A phenylalanine on a helix, close to a methionine and a second phenylalanine, marks this site on the vitamin B12 dependent methionine synthase of Bacillota. The binder is a 124-residue nanobody, numbered sequentially rather than by an antibody scheme. All structures and binding changes described here are computed, and none comes from the lab.

Target sequence: MEPVILHLPFELSEEELMEKLRLKEGHPYRNRVLELAEEARKIAAPKVIYKHAYVDSNDEHKVIIDGITFKSRILSVNLEAIHRVFPFVVTSGVELEAWGKGITDMFENFCADTIQEIILESASENFKGILDQECGLASASNMNPGSLPDWPITEQKPLFQLLGQVKEQIGVELTESFLLLPVKSISGIRFPKEGTFENCQLCPREKCPGRKSPYNPELKAKYQ

Starting nanobody: QVKLEESGGGLVQAGGSLRLSCAASERVFYAKAMAWFRQAPGAEREFVAVINWSGGLTYYADSVKGRFTISRDNAKVTVYLQMNNLKREDTAVYFCAVLVSGIFFDEPEYYDYWGQGTQVTVSS

Predicted starting complex, target first:
Amino acid sequence: MEPVILHLPFELSEEELMEKLRLKEGHPYRNRVLELAEEARKIAAPKVIYKHAYVDSNDEHKVIIDGITFKSRILSVNLEAIHRVFPFVVTSGVELEAWGKGITDMFENFCADTIQEIILESASENFKGILDQECGLASASNMNPGSLPDWPITEQKPLFQLLGQVKEQIGVELTESFLLLPVKSISGIRFPKEGTFENCQLCPREKCPGRKSPYNPELKAKYQ
Amino acid sequence: QVKLEESGGGLVQAGGSLRLSCAASERVFYAKAMAWFRQAPGAEREFVAVINWSGGLTYYADSVKGRFTISRDNAKVTVYLQMNNLKREDTAVYFCAVLVSGIFFDEPEYYDYWGQGTQVTVSS
């Protein structure tokens, strides 16, 4: 199937921004932060490339999707009895990255990094909603290479091969060190799944600013 | 649970160099920054240097600017502090720390994880 490119809506909540920056009401830095947020709103153009892809085969240690092999036990278990999946790359965009690279003051750099993070998260959530509605997904989950040891960041290479021409289409490059550029980009596979799976459920870390679900040791045992 | 382990401290003559290392027990790629702080006997802990994790931007205290360099190794969860032209005033316990969130990169109270410290002693 041909990849789809969407320009994503996003929200940049001032309350969420101030909370993440730990800036209390009345703090002298708040006015400058609001100026940066307004600059970012005018510049941001977050986008996604995704496709409809099909599981060819699945065994205990790997899954083949449109002829591309992914090596992960957790991915294999999650895609058991799943036929159609949605590989994707979401980015905050090269436009917002260029804006952030022009900022050299450390205070403003930390603010810009947080602004980019919020925009990416908002755009990613909007992508999920758009995809789920268009494809009639009542319940779906994501897996992201690099979020768990079992599915390392090196598996982004087959993901980019599966999507095709990601850099040309949305400006996201997978480097030789397996980092995404722009840095505020997410790669993964969305798939229908009864009961939502989230990577945080398998992560025992106590402090995680991106945590969406509590650690679930019983679920981790399933994948052993 | 993140654990930070500093190494590379020791005794060095004034004008000499040392390279400190800080290894994390697990990837801290969700952090905003890693930093070095130091504490001399009878003094408060003071900011030395910080590197933002995502972009490689660095900032230094005025007292070390031009002499110290903070850097990181993306393949290892390790941050370094190269200390050149050491002075007796640089004698302190050096601590590695991780800032998970916020913008107060030079305030020790905002850092979430700390190493145990490594002693640097500069003699004449």

At the start, the nanobody's A33, L99, I103 and F105 gather around that phenylalanine, the target's F110. CDR2 lies against the target's M106 and N109, and K32 in CDR1 forms salt bridges to the target's D113 and E117. Every substitution is in the nanobody, and each mutant is made from, and compared with, the best design so far.

## An amide at 57

What does L57N do in CDR2? It is predicted to be neutral and is not kept. Leucine rests against the target's N109, while asparagine hydrogen-bonds to it. The polar contact seems a fair exchange for the nonpolar one.

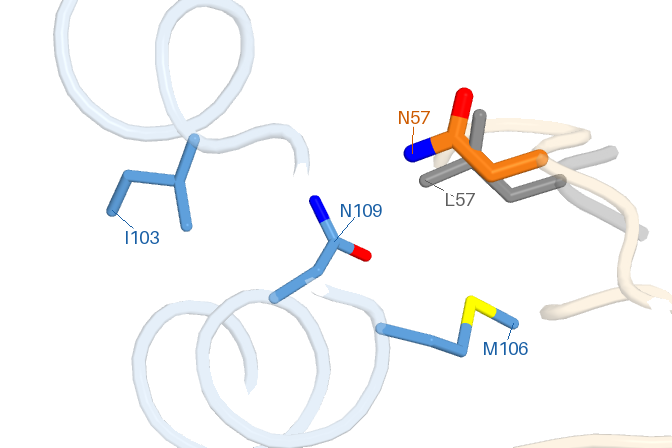
L57N beside the target's I103, M106 and N109, with the old side chain gray, the new one orange and target residues blue. The close-ups each come from a single predicted structure, whose polar contacts are dashed; the text counts only contacts that most of the models share.

## Neighbors in CDR3

How does G102I+I103M fare? Predicted affinity decreases. Isoleucine at 102 reaches the target's R22, where glycine only grazed K20, L21 and F110. Methionine at 103 keeps the target's L21, F107 and F110 but loses L23 and Y29. Poorer filling of this hydrophobic patch could be responsible, as could the loss of glycine's flexibility.

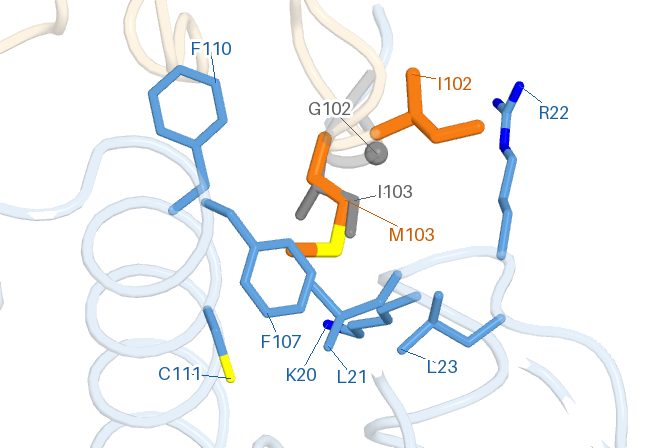
G102I+I103M with the target's K20, L21, R22, L23, F107, F110 and C111.

## A ring at 52

What if CDR2 takes N52Y? The substitution is predicted to be harmful. Asparagine touches the target's M106 and hydrogen-bonds to N109, whereas tyrosine gives up both to lie against F110 and D113. The small amide probably fits this spot better than a bulky ring.

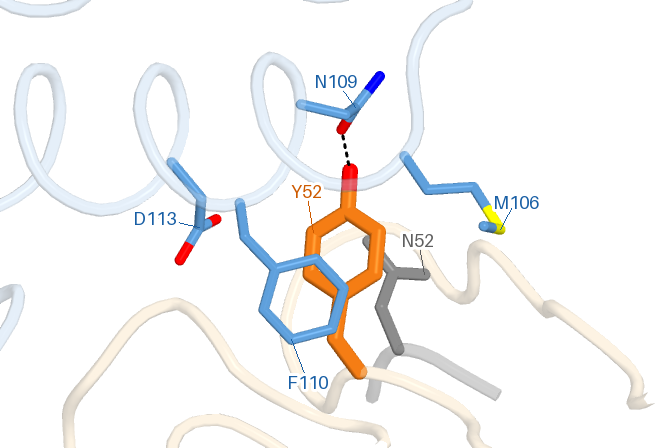
N52Y with the target's M106, N109, F110 and D113.

## Two leucines

What comes of A33L+Y59L, in CDR1 and CDR2? It is predicted to be strongly deleterious. Alanine had touched the target's F110 and tyrosine its M106, but the mutant cannot be placed reliably, so its contacts are unknown. Leucine at 33 might crowd F110, though neither substitution is tested alone.

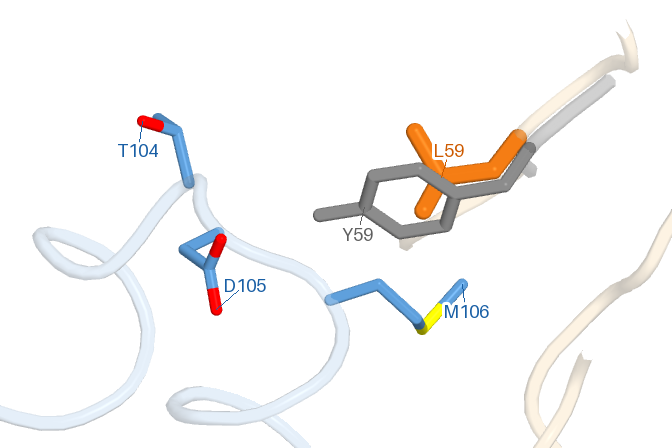
The Y59L substitution with the target's T104, D105 and M106.

## Two nonpolar replacements

Does Y59F+S101I, in CDR2 and CDR3, change anything? It is predicted to be harmless, without enough benefit to be kept. Phenylalanine meets the target's M106 as tyrosine did, suggesting that the hydroxyl is dispensable. Serine at 101 only brushed the target's K20 and R22, while isoleucine leans on R22 and adds a backbone hydrogen bond, for no net predicted gain.

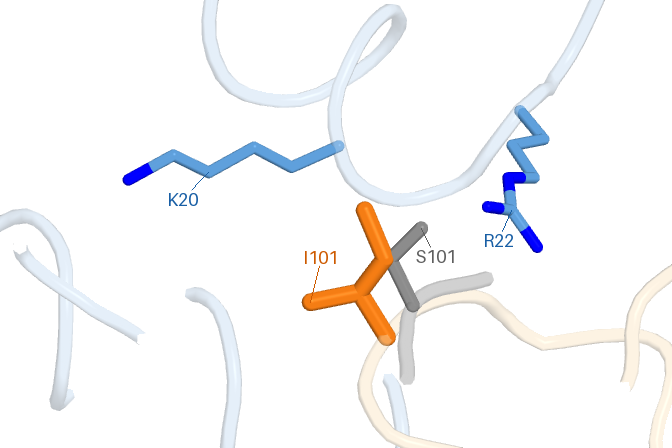
S101I with the target's K20 and R22.

## Proline at 102

What happens with L57N+G102P? Predicted affinity decreases sharply, and no trustworthy pose emerges. Since L57N alone is neutral, suspicion falls on the proline. The original glycine sits near the target's K20, L21 and F110, and proline's restricted backbone and missing amide hydrogen may not suit that part of CDR3.

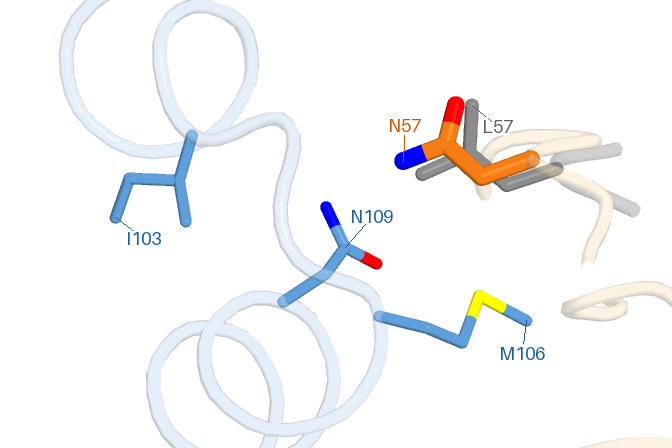
The L57N substitution with the target's I103, M106 and N109.

## Histidine and arginine

How does L57H+D112R, in CDR2 and CDR3, compare? It is predicted to be deleterious. Histidine keeps only a faint touch on the target's N109. Aspartate 112 was at the fringe of the target's K207, whereas arginine finds no lasting partner, and the nanobody's Y113 also loses K207. Charge repulsion is plausible, but the weaker contact at 57 could matter too.

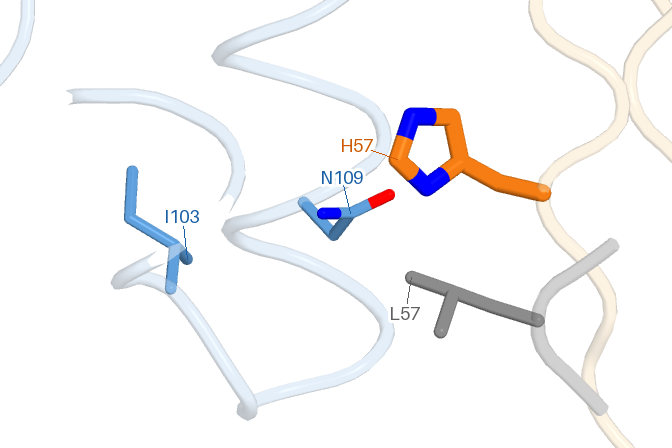
L57H with the target's I103 and N109.

## A branched chain at 59

What is the effect of Y59I in CDR2? Predicted affinity increases, and this mutant becomes the best design so far. Both residues contact the target's M106, so the contacts alone do not explain the gain. Isoleucine's compact, branched shape may sit better against methionine.

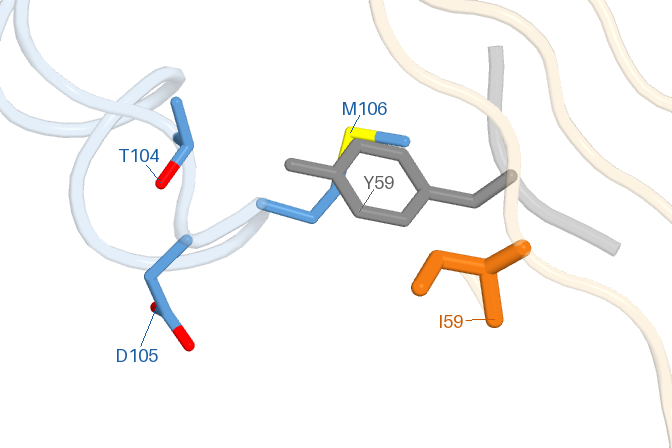
Y59I with the target's T104, D105 and M106.

## Changes across CDR2 and CDR3

Where does N52D+L57I+Y110V lead? It is predicted to be very harmful, with no dependable pose to inspect. In the parent, N52 hydrogen-bonds to the target's N109, L57 covers its T104, M106 and N109, and the nanobody's Y110 lies along the target's R22 with a backbone hydrogen bond. Aspartate could put an unwelcome charge beside M106, but any of the three might be at fault.

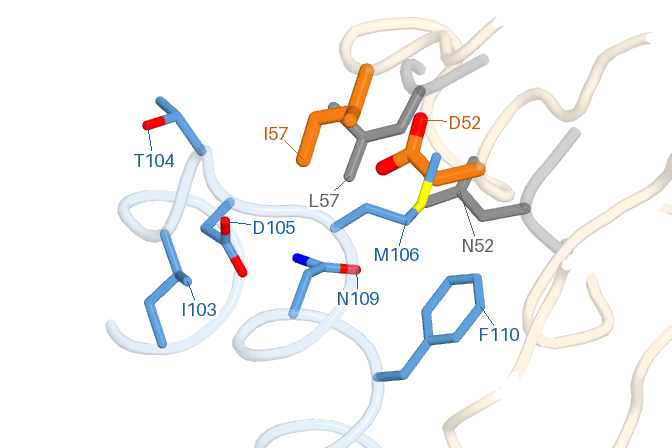
N52D and L57I with the target's I103, T104, D105, M106, N109 and F110.

## Moving an aromatic ring

What follows from S101W+F104S in CDR3? Predicted affinity decreases greatly. Tryptophan trades serine's hydrogen bond to the target's R22 for contact with K20. Phenylalanine 104 had nestled against the target's R22, L23 and H27, and serine holds none of them. The whole nanobody shifts, perhaps from added bulk, a lost anchor, or both.

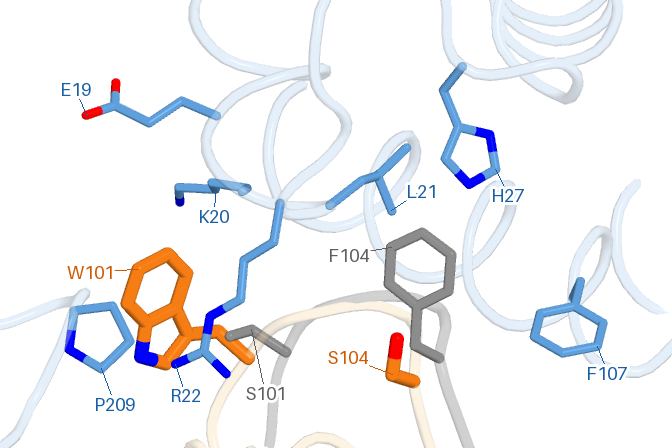
S101W+F104S with the target's E19, K20, L21, R22, H27, F107 and P209.

## Trimming CDR3

What does I103G+Y113F do? The pair is predicted to be harmful. Isoleucine spans the target's L21, L23, Y29, F107 and F110, while glycine scarcely reaches the patch, and the nanobody's F104 picks up Y29 and F107. Phenylalanine at 113 lacks the hydroxyl for tyrosine's hydrogen bond to the target's K207 backbone. Either loss could contribute.

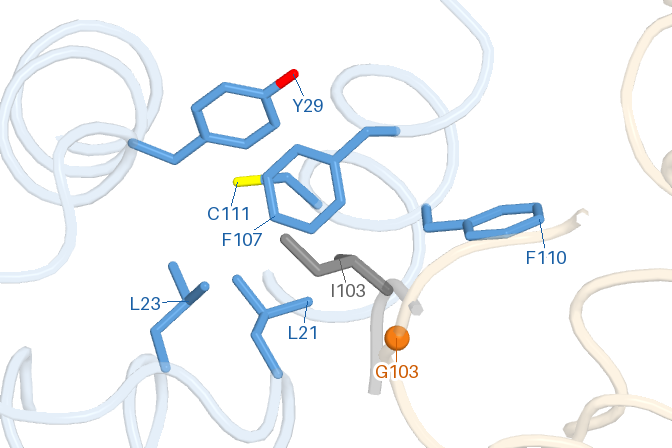
I103G with the target's L21, L23, Y29, F107, F110 and C111.

## One larger, one smaller

What about L57F+I103G? This mutant is predicted to be severely deleterious, and its position on the target is uncertain. The previous mutant still had a defined pose with glycine at 103. That hints that a ring at 57, where leucine fits against the target's T104, M106 and N109, adds to the damage.

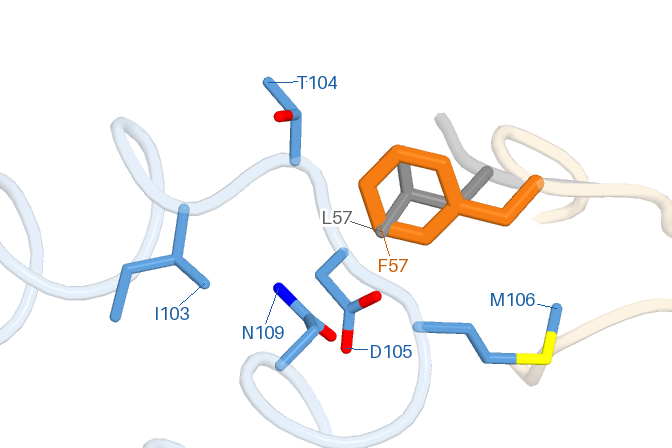
L57F with the target's I103, T104, D105, M106 and N109.

## Changes across CDR1 and CDR3

How does V28L+Y30S+Y110D fare? It is predicted to be beneficial, and all three substitutions are carried forward. Position 28 has no stable target contact either way. Serine at 30 gives up tyrosine's contact with the target's P209 and just skims E117. Aspartate at 110 keeps the backbone hydrogen bond to the target's R22, and the nanobody's F104 gains the target's F107. A negative charge near arginine may help, but no substitution can be credited separately.

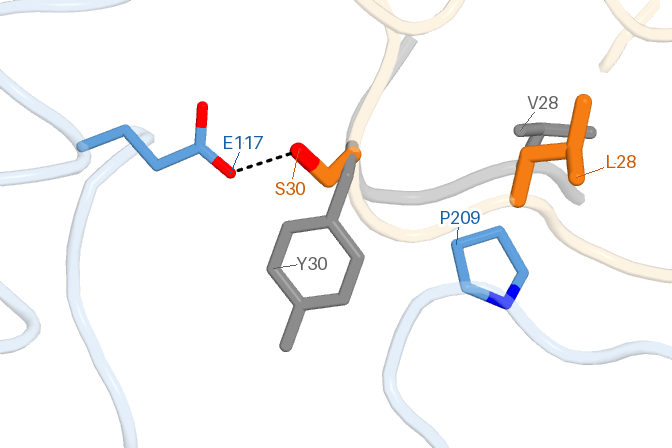
V28L and Y30S with the target's E117 and P209.

## Swaps among hydrophobic residues

What results from T58M+I103V+F104M, in CDR2 and CDR3? Predicted affinity decreases. Position 58 stays at the margin of the target's M106. Valine at 103 loses the target's L23 and Y29, while methionine at 104 touches Y29 instead of L23, H27 and F107. The nanobody's K32 also loses its salt bridges. Reduced coverage of L23 is one likely cost, suggesting that shape matters as well as hydrophobicity.

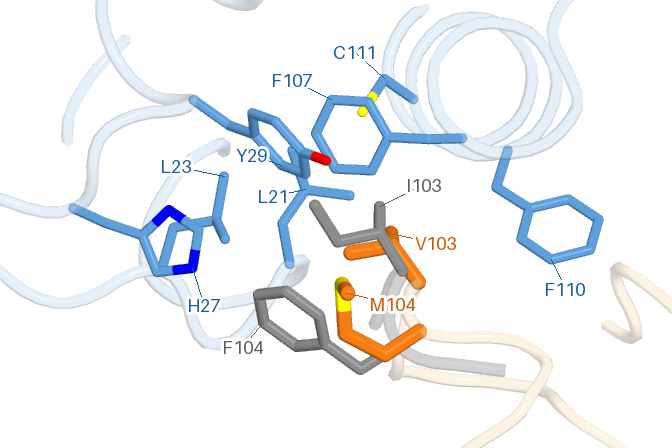
I103V and F104M with the target's L21, L23, H27, Y29, F107, F110 and C111.

## Serine and proline in CDR1

What does A31S+A33P bring? It is predicted to be helpful and is kept. Alanine 31 hardly met the target's D113, whereas serine contacts V183 and makes a backbone hydrogen bond to K184. Proline at 33 stays on the target's F110 and may stiffen the loop. The nanobody's V50 now reaches F110 and its W53 meets the target's E97 and K101. Together these gains seem to outweigh K32 losing the target's F110 and D113.

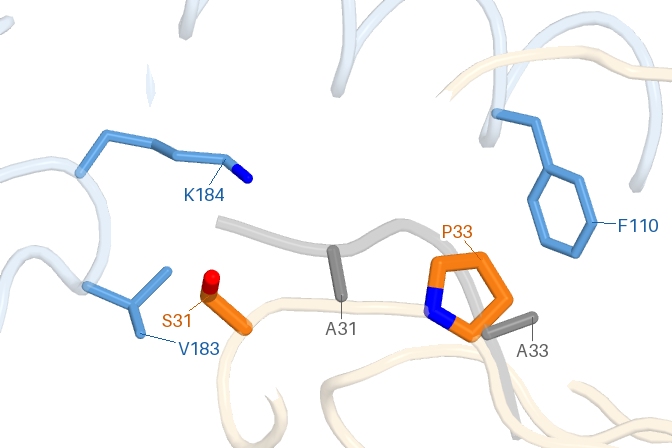
A31S+A33P with the target's F110, V183 and K184, the old binder laid onto the new pose.

## What the target wants

The best design overall carries V28L+Y30S+A31S+A33P+Y59I+Y110D. Its predicted binding is far better than the start's, and its interface is modelled with confidence.

Final nanobody: QVKLEESGGGLVQAGGSLRLSCAASERLFSSKPMAWFRQAPGAEREFVAVINWSGGLTIYADSVKGRFTISRDNAKVTVYLQMNNLKREDTAVYFCAVLVSGIFFDEPEDYDYWGQGTQVTVSS

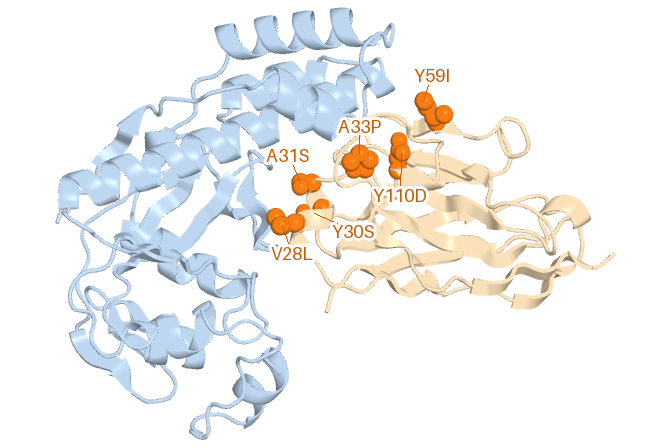
The final complex, with the target pale blue, the binder pale orange and side chains that differ from the start as orange spheres.

The predictions favor a hydrophobic cluster around the target's F110, formed by the nanobody's P33, V50, L99, I103 and F105. They favor isoleucine at 103 and phenylalanine at 104 to cover the target's L23 and its neighbors, though substitutions there always came with others. In CDR2, they prefer asparagine at 52 for the target's N109, isoleucine at 59 for its M106, and leucine at 57, where asparagine is also tolerated.

Around that core, the favored design has polar partners: S31 for the target's K184, K32 for its E117, the G102 backbone for its K20, and aspartates at 110 and 112 for its R22. The predictions argue against tyrosine at 52 and, less certainly, against proline at 102, rings at 57, arginine at 112 and smaller side chains at 103 or 104.